# A nanobody against a Paucidesulfovibrio Hpt domain-containing protein

Target, the Hpt domain-containing protein: MGQRVDFDPDALMQNLEYDRELLCELLQAYVEDAPIRLAALTSSVENDEPGGVVTAAHSLKGMSSVIRVNGLEQQALELEMAGRDGDMDKIRTLFSTFQHDLERVLVQAREYLATN

Starting nanobody, numbered sequentially rather than by an antibody scheme: EVQLQESGGGLVQAGGSLRLSCAASGSNFNIFYGGWYRQAPGKQREVVAVITASGTINYVDSVKGRFTISRDNAKNTVYLQMNSLKPEDTAVYYCNVVLTGDVWGDEWGKGTLVTVSS

Computed backbone of the complex, before any changes:
């Protein structure tokens, strides 16, 4: 079992000095942008394009860091490294977990926005 | 890769002024928010001021009325104007920017020392 991968609003709130309006603005940008990056990653995995994996994973790594989801950040780093190695078997293994965890975080982020 | 360049620190007498600058170099990003933090010897880092892309500004109470944060989006630069400086303001000041757009990141400067003498 890897690191727990959940959106934790308290962790992000600390980073934003407990400014709830700022947290929601950032989270809104995340939920709008992350699905686009995930779609690009998915396409690169399906088309055996390790260069596209590097590009999309690098973007998702930065996004995960900003919203303080360390588990996603680490998974994105591993995808980026596997992409640089051109290792599509490793990429496919890593991608399945990453896709599931990212979609879970997106649900959690959208739920937070709906109630705050 | 985004790099932050801080400047404007130094030694100043109490009652004096300093202006800190934090320039983010690189392309394909927007500064979602910028902030200045400080750390005095033996103390935890504390927020001083933050400014968002929409222009929302917050200050720690101890600097309100004396410090002004601003940003120049064309130069990707965040500023902290520090007036009426007190010895208690002596600290290393760190810039932080959160980036969005094509490049997302949470970037920190290396710090610039501000020393306020009596």
């Amino acid at each position: 079992m890897g690191q727990r991968v959940d959106f934790d609003p308290d962790a992000l709130m600390q980073n934003l000095e407990y400014d709830r309006e700022l947290l929601c603005e950032l989270l809104q940008a995340y939920v709008e942008d992350a699905p686009i990056r995930l779609a690009a990653l998915t396409s690169s995995v399906e088309n055996d394009e390790p260069g596209g994996v590097v590009t999309a994973a690098h973007s998702l790594k930065g996004m995960s860091s900003v919203i303080r989801v360390n588990g996603l950040e680490q998974q994105a780093l591993e995808l980026e490294m596997a992409g640089r190695d051109g290792d599509m078997d490793k990429i496919r293994t890593l991608f399945s977990t990453f896709q599931h965890d990212l979609e879970r975080v997106l649900v959690q982020a959208r739920e937070y926005l709906a109630t705050n | 890769e985004v790099q932050l360049q801080e400047s404007g620190g130094g030694l100043v007498q109490a009652g004096g002024s300093l202006r800190l600058s934090c320039a983010a170099s690189g392309s394909n990003f927007n500064i979602f928010y910028g902030g200045w933090y400080r750390q005095a010897p033996g103390k935890q880092r504390e927020v001083v001021a933050v400014i968002t892309a929409s222009g929302t500004i917050n200050y720690v109470d101890s600097v309100k009325g004396r410090f002004t944060i601003s940003r120049d989006n064309a130069k990707n630069t965040v500023y902290l104007q520090m007036n009426s400086l007190k010895p208690e303001d002596t600290a290393v000041y760190y810039c932080n920017v959160v980036l969005t757009g094509d490049v997302w990141g949470d970037e920190w400067g290396k710090g610039t020392l501000v020393t306020v003498s009596s």

All structures and binding outcomes here were computed, not measured.

## The aromatic side chains and their neighbors

The first variant combined F32I and W104V. In CDR1, F32 had rested against target L22, E25 and L26. In CDR3, W104 had covered target L26, A29, Y30, G62, M63 and V66 and hydrogen-bonded to D33. Predicted target engagement fell sharply relative to the starting design, and no reliable complex emerged. Two smaller side chains probably left too much nonpolar surface uncovered.

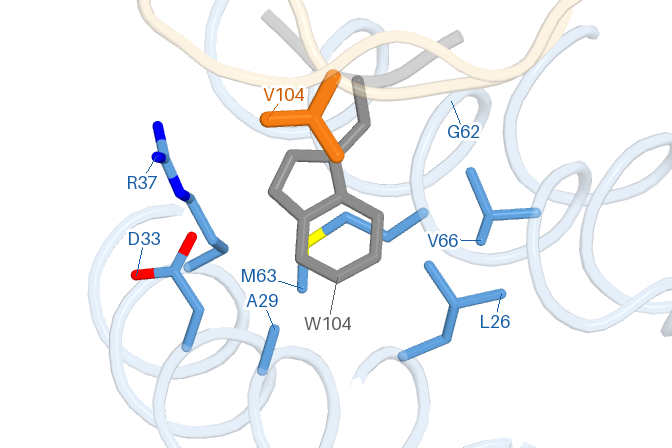
W104V near target L26, A29, D33, M63 and V66, with the old side chain gray, the new one orange and target residues blue. Throughout, dashed lines are the polar contacts of just the one model drawn; the text counts only contacts that most of the models share.

Next came T52R and T56S in CDR2, where T52 had touched target L22 and T56 had no lasting contact. The pair was predicted to leave the binder neither tighter nor looser. R52 formed a salt bridge with target D19 and lay against E21 and L22, while S56 grazed E21 and E25. Lost CDR3 contacts with target V66 and R37 may have offset these gains. The baseline stayed unchanged.

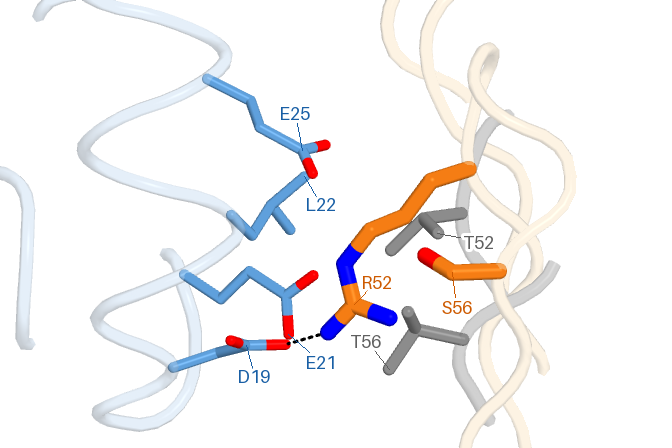
T52R and T56S beside target D19, E21, L22 and E25.

T52M was then paired with V98G, replacing residues that had met target L22 and V66, respectively. Swapping them in gave a much weaker predicted binder, with no dependable placement on the target. Glycine may have opened a gap or loosened CDR3, but the methionine could also have been responsible.

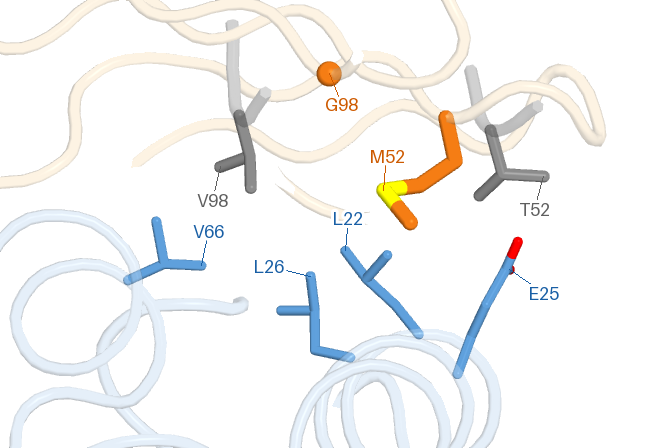
T52M and V98G with target L22, E25, L26 and V66.

Another variant joined F32Y, at the contact with target L22, E25 and L26, to G101W, where the glycine backbone had hydrogen-bonded to target R37. Introducing both brought far looser predicted binding, and the binding mode was unresolved. Tryptophan may have crowded the interface or distorted a loop that relied on glycine.

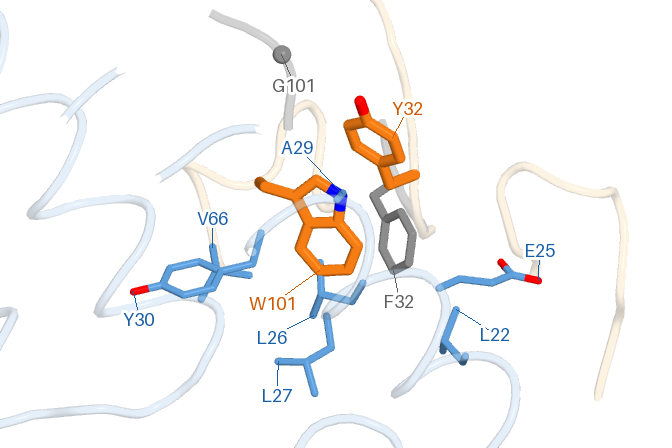
G101W and F32Y laid onto the earlier design's pose, near target L22, E25, L26, A29, Y30 and V66.

S54A and T100D altered peripheral residues: S54 had no persistent partner, and T100 only brushed target L26. Once they were introduced, the modelled interaction weakened. A54 just reached target E25, and D100 held no contact. These small differences did not explain the decline, although added negative charge might have suited this acidic surface poorly.

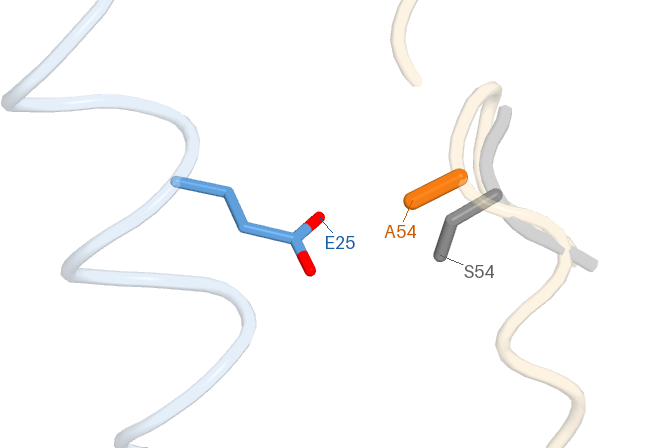
S54A next to target E25.

## CDR2 and the central tryptophan

T52R returned alongside N58D. T52 had leaned on target L22, and N58 had skimmed D19. Predicted engagement improved, and this variant became the baseline. R52 bridged to both target D19 and E21 while keeping the L22 contact, whereas D58 had no stable partner. Binder A53 and S54 gained hydrogen bonds to target E25, and F32 reached A29, though the V98 contact with target V66 and the D102 backbone bond to R37 disappeared. Arginine plausibly suited the two carboxylates, but this pairing could not assign the credit.

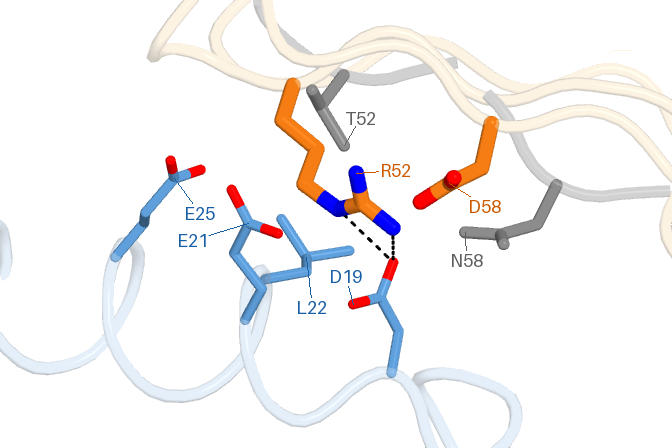
T52R and N58D near target D19, E21, L22 and E25.

W104R replaced the ring that spanned target L26, A29, Y30, G62, M63 and V66 and bonded to D33. The change was predicted to make the binder far looser than the baseline, and no trustworthy complex was obtained. Arginine was long but probably could not substitute for a broad ring on this largely nonpolar patch.

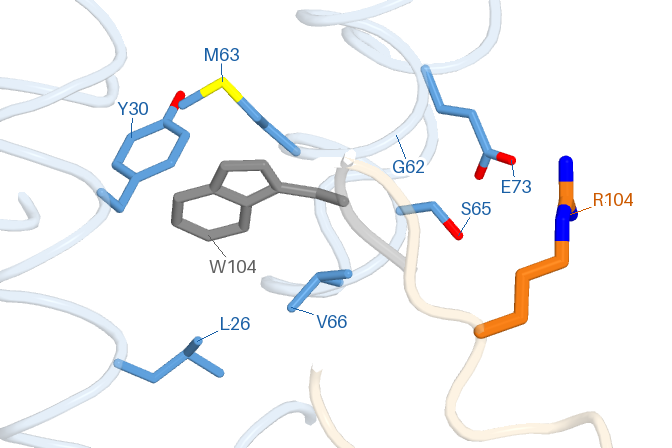
W104R laid onto the earlier design's pose, among target L26, Y30, G62, M63 and V66.

W104Q put a neutral amide at the same site. With it swapped in, the binder again ended up much weaker in the prediction, its position uncertain. Glutamine could in principle have hydrogen-bonded to target D33, so both substitutions pointed to the importance of tryptophan's size and nonpolar surface.

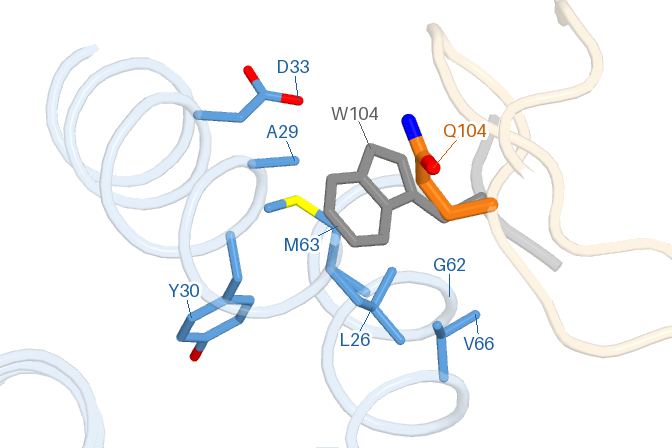
W104Q laid onto the earlier design's pose, among target L26, A29, Y30, D33, M63 and V66.

## The D19 to A29 stretch and its surroundings

R52Q changed only the residue that had formed salt bridges with target D19 and E21. Looser predicted binding followed. Q52 hydrogen-bonded to target D19 and still touched L22, but both salt bridges were gone, as was the backbone bond from binder A53 to target E25. Contacts regained with target E17, V66 and R37 did not compensate, suggesting that arginine's charge and reach mattered.

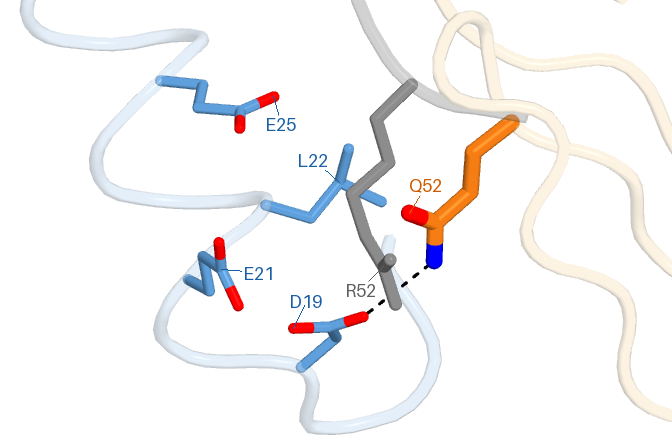
R52Q facing target D19, E21, L22 and E25.

F32Y, this time alone, added a hydroxyl to the ring lying against target L22, E25, L26 and A29. Once it was in place, the computed interaction weakened. Y32 bonded to the target E25 backbone but left L22. Binder R52 also lost L22, A53 lost its bond to E25, and D102 lost a salt bridge with target R37. Accommodating the hydroxyl probably shifted the binder.

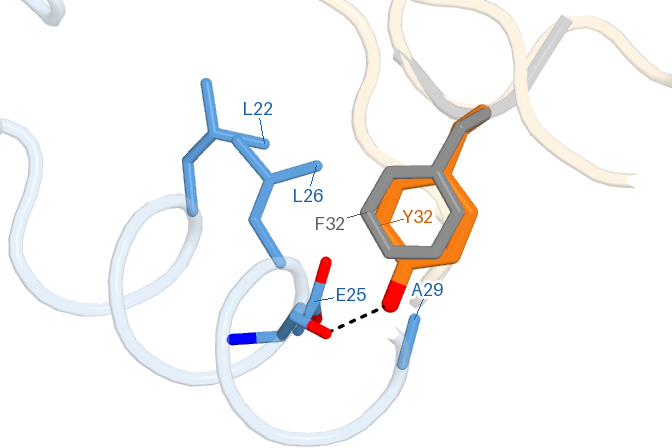
F32Y against target L22, E25, L26 and A29.

T56S was next combined with G105A. In the baseline, T56 both touched and hydrogen-bonded to target E21, while G105 grazed V66. Predicted engagement rose, and both changes were carried forward. S56 kept the hydrogen bond, and A105 remained only lightly in touch with target V66. The contacts offered no clear explanation. Alanine might have stiffened CDR3, but neither change was tested alone.

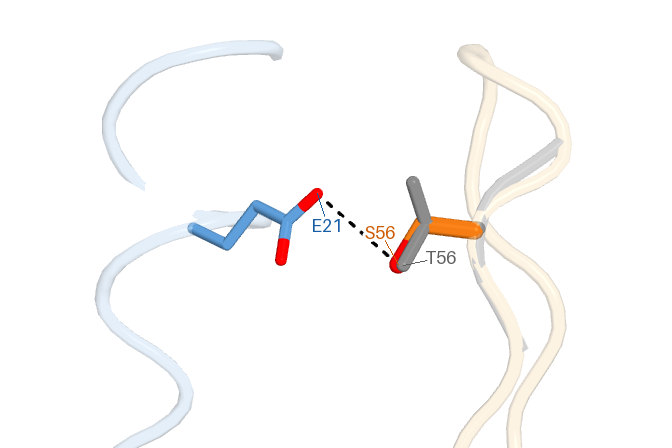
T56S beside target E21.

R52S and S56K together moved the positive charge along CDR2, replacing the salt bridges to target D19 and E21 and the serine's bond to E21. They were predicted to make the binder much looser. K56 formed a salt bridge with target D19, but S52 scarcely reached L22, and binder A53 and S54 lost their backbone bonds to E25. The placement of the charge therefore seemed to matter.

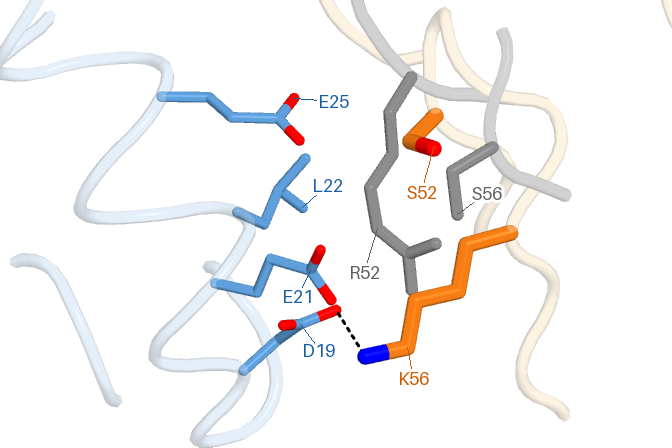
R52S and S56K near target D19, E21, L22 and E25.

S56Y exchanged the small hydrogen-bond partner of target E21 for an aromatic ring. The swap left a far weaker predicted binder. Y56 found no lasting contact, and binder F32, R52 and A53 lost interactions with target A29, E21 and E25, respectively. A bulky residue here probably disturbed the seating of CDR2.

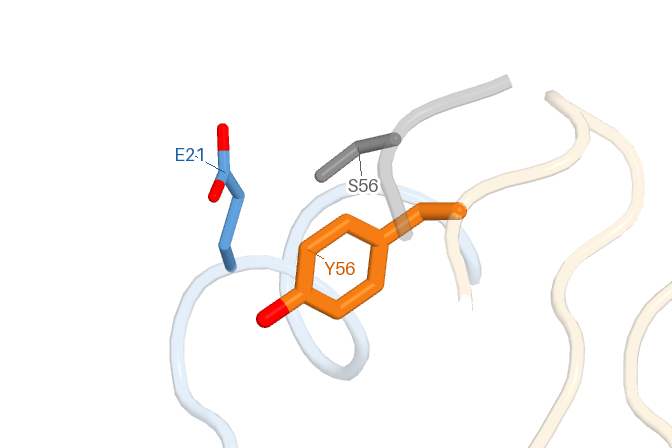
S56Y next to target E21.

Y33Q and A53T altered a ring resting on target L22 and a residue whose backbone bonded to E25. Introducing them led to looser modelled binding. Q33 still touched target L22 and added a bond to its backbone, while T53 kept the E25 bond and pressed against that residue. The contacts did not account for the result, though losing the aromatic ring may have been costly.

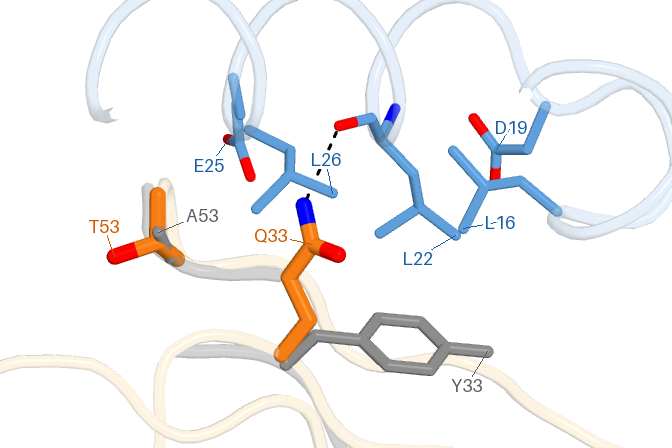
Y33Q and A53T near target L16, D19, L22, E25 and L26.

## The polar residues of CDR3

V50F and D102L made two sites more hydrophobic. V50 had brushed target D19, while D102 had a salt bridge with R37 and a backbone bond to S59. Once both were introduced, the predicted interaction weakened. L102 kept only the backbone bond, F50 found no regular partner, and contacts with target E17 and E25 were lost elsewhere. Either the missing salt bridge or phenylalanine's bulk could have contributed.

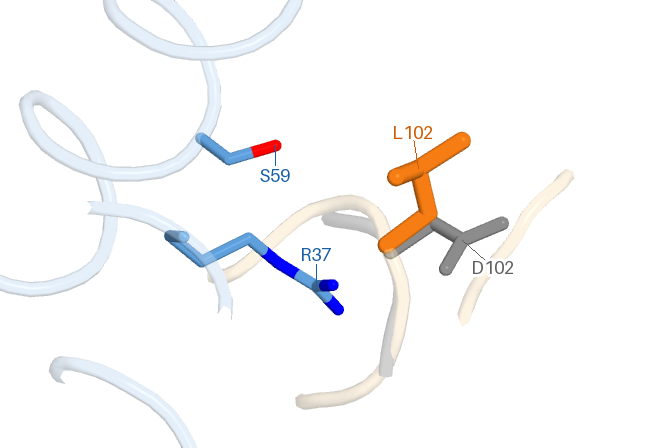
D102L beside target R37 and S59.

D106N neutralized a residue that had hydrogen-bonded to target N15 and formed a salt bridge with R68. Predicted engagement improved, making this the new baseline. N106 only grazed target N15, L16 and V66, but binder V98 gained contact with L26 and W108 with E17. Two hydrogen bonds were lost, from the binder S54 backbone to target E25 and from W104 to D33. Removing a negative charge may have let the binder settle closer to the acidic target.

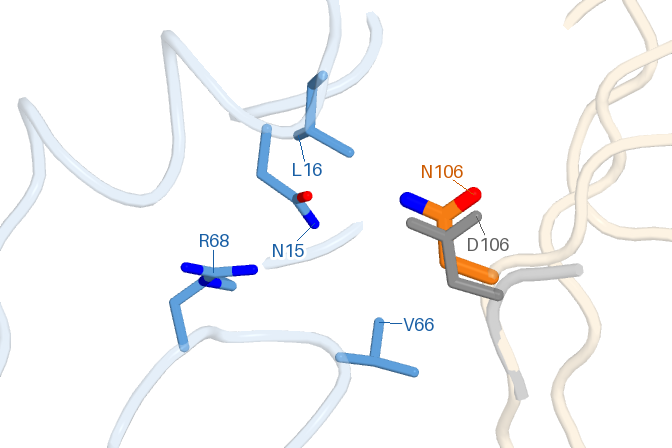
D106N among target N15, L16, V66 and R68.

## What the predictions favored

The best design overall carried T52R, T56S, N58D, G105A and D106N. It had a confidently modelled interface and far better predicted binding than the start.

Final sequence: EVQLQESGGGLVQAGGSLRLSCAASGSNFNIFYGGWYRQAPGKQREVVAVIRASGSIDYVDSVKGRFTISRDNAKNTVYLQMNSLKPEDTAVYYCNVVLTGDVWANEWGKGTLVTVSS

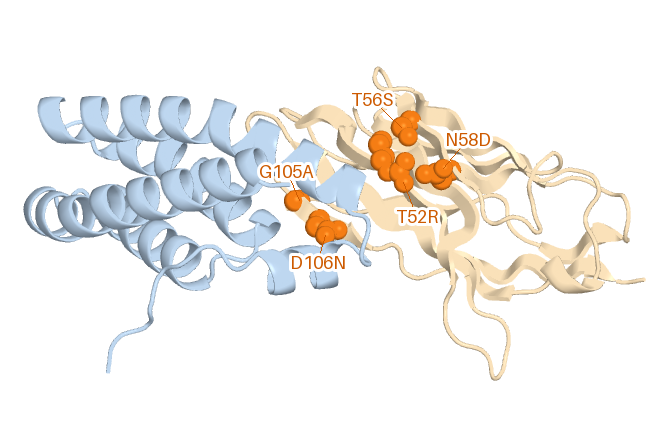
The final complex, with the target pale blue, the binder pale orange and side chains that differ from the start shown as orange spheres.

The predictions favored an aromatic core: tryptophan at binder position 104 over target L26, A29, Y30, M63 and V66, and phenylalanine at 32 along L22 to A29. Target D19 and E21 were best served by arginine at binder position 52, with a small hydroxyl-bearing residue at 56. Asparagine was preferred to aspartate at 106, despite the lost salt bridge.

Support for keeping binder Y33, A53, S54, V98, G101 and D102 was less direct, because each was changed only in a pair. The same caution applied to A105 and D58, the latter ending near the like charge of target E21.

The predictions argued against polar or charged replacements for binder W104, a hydroxyl on the ring at 32, loss of the arginine at 52 and bulk at 56. Extra hydrogen bonds did not ensure better predicted binding, and the contacts around a change deserved as much attention as its own.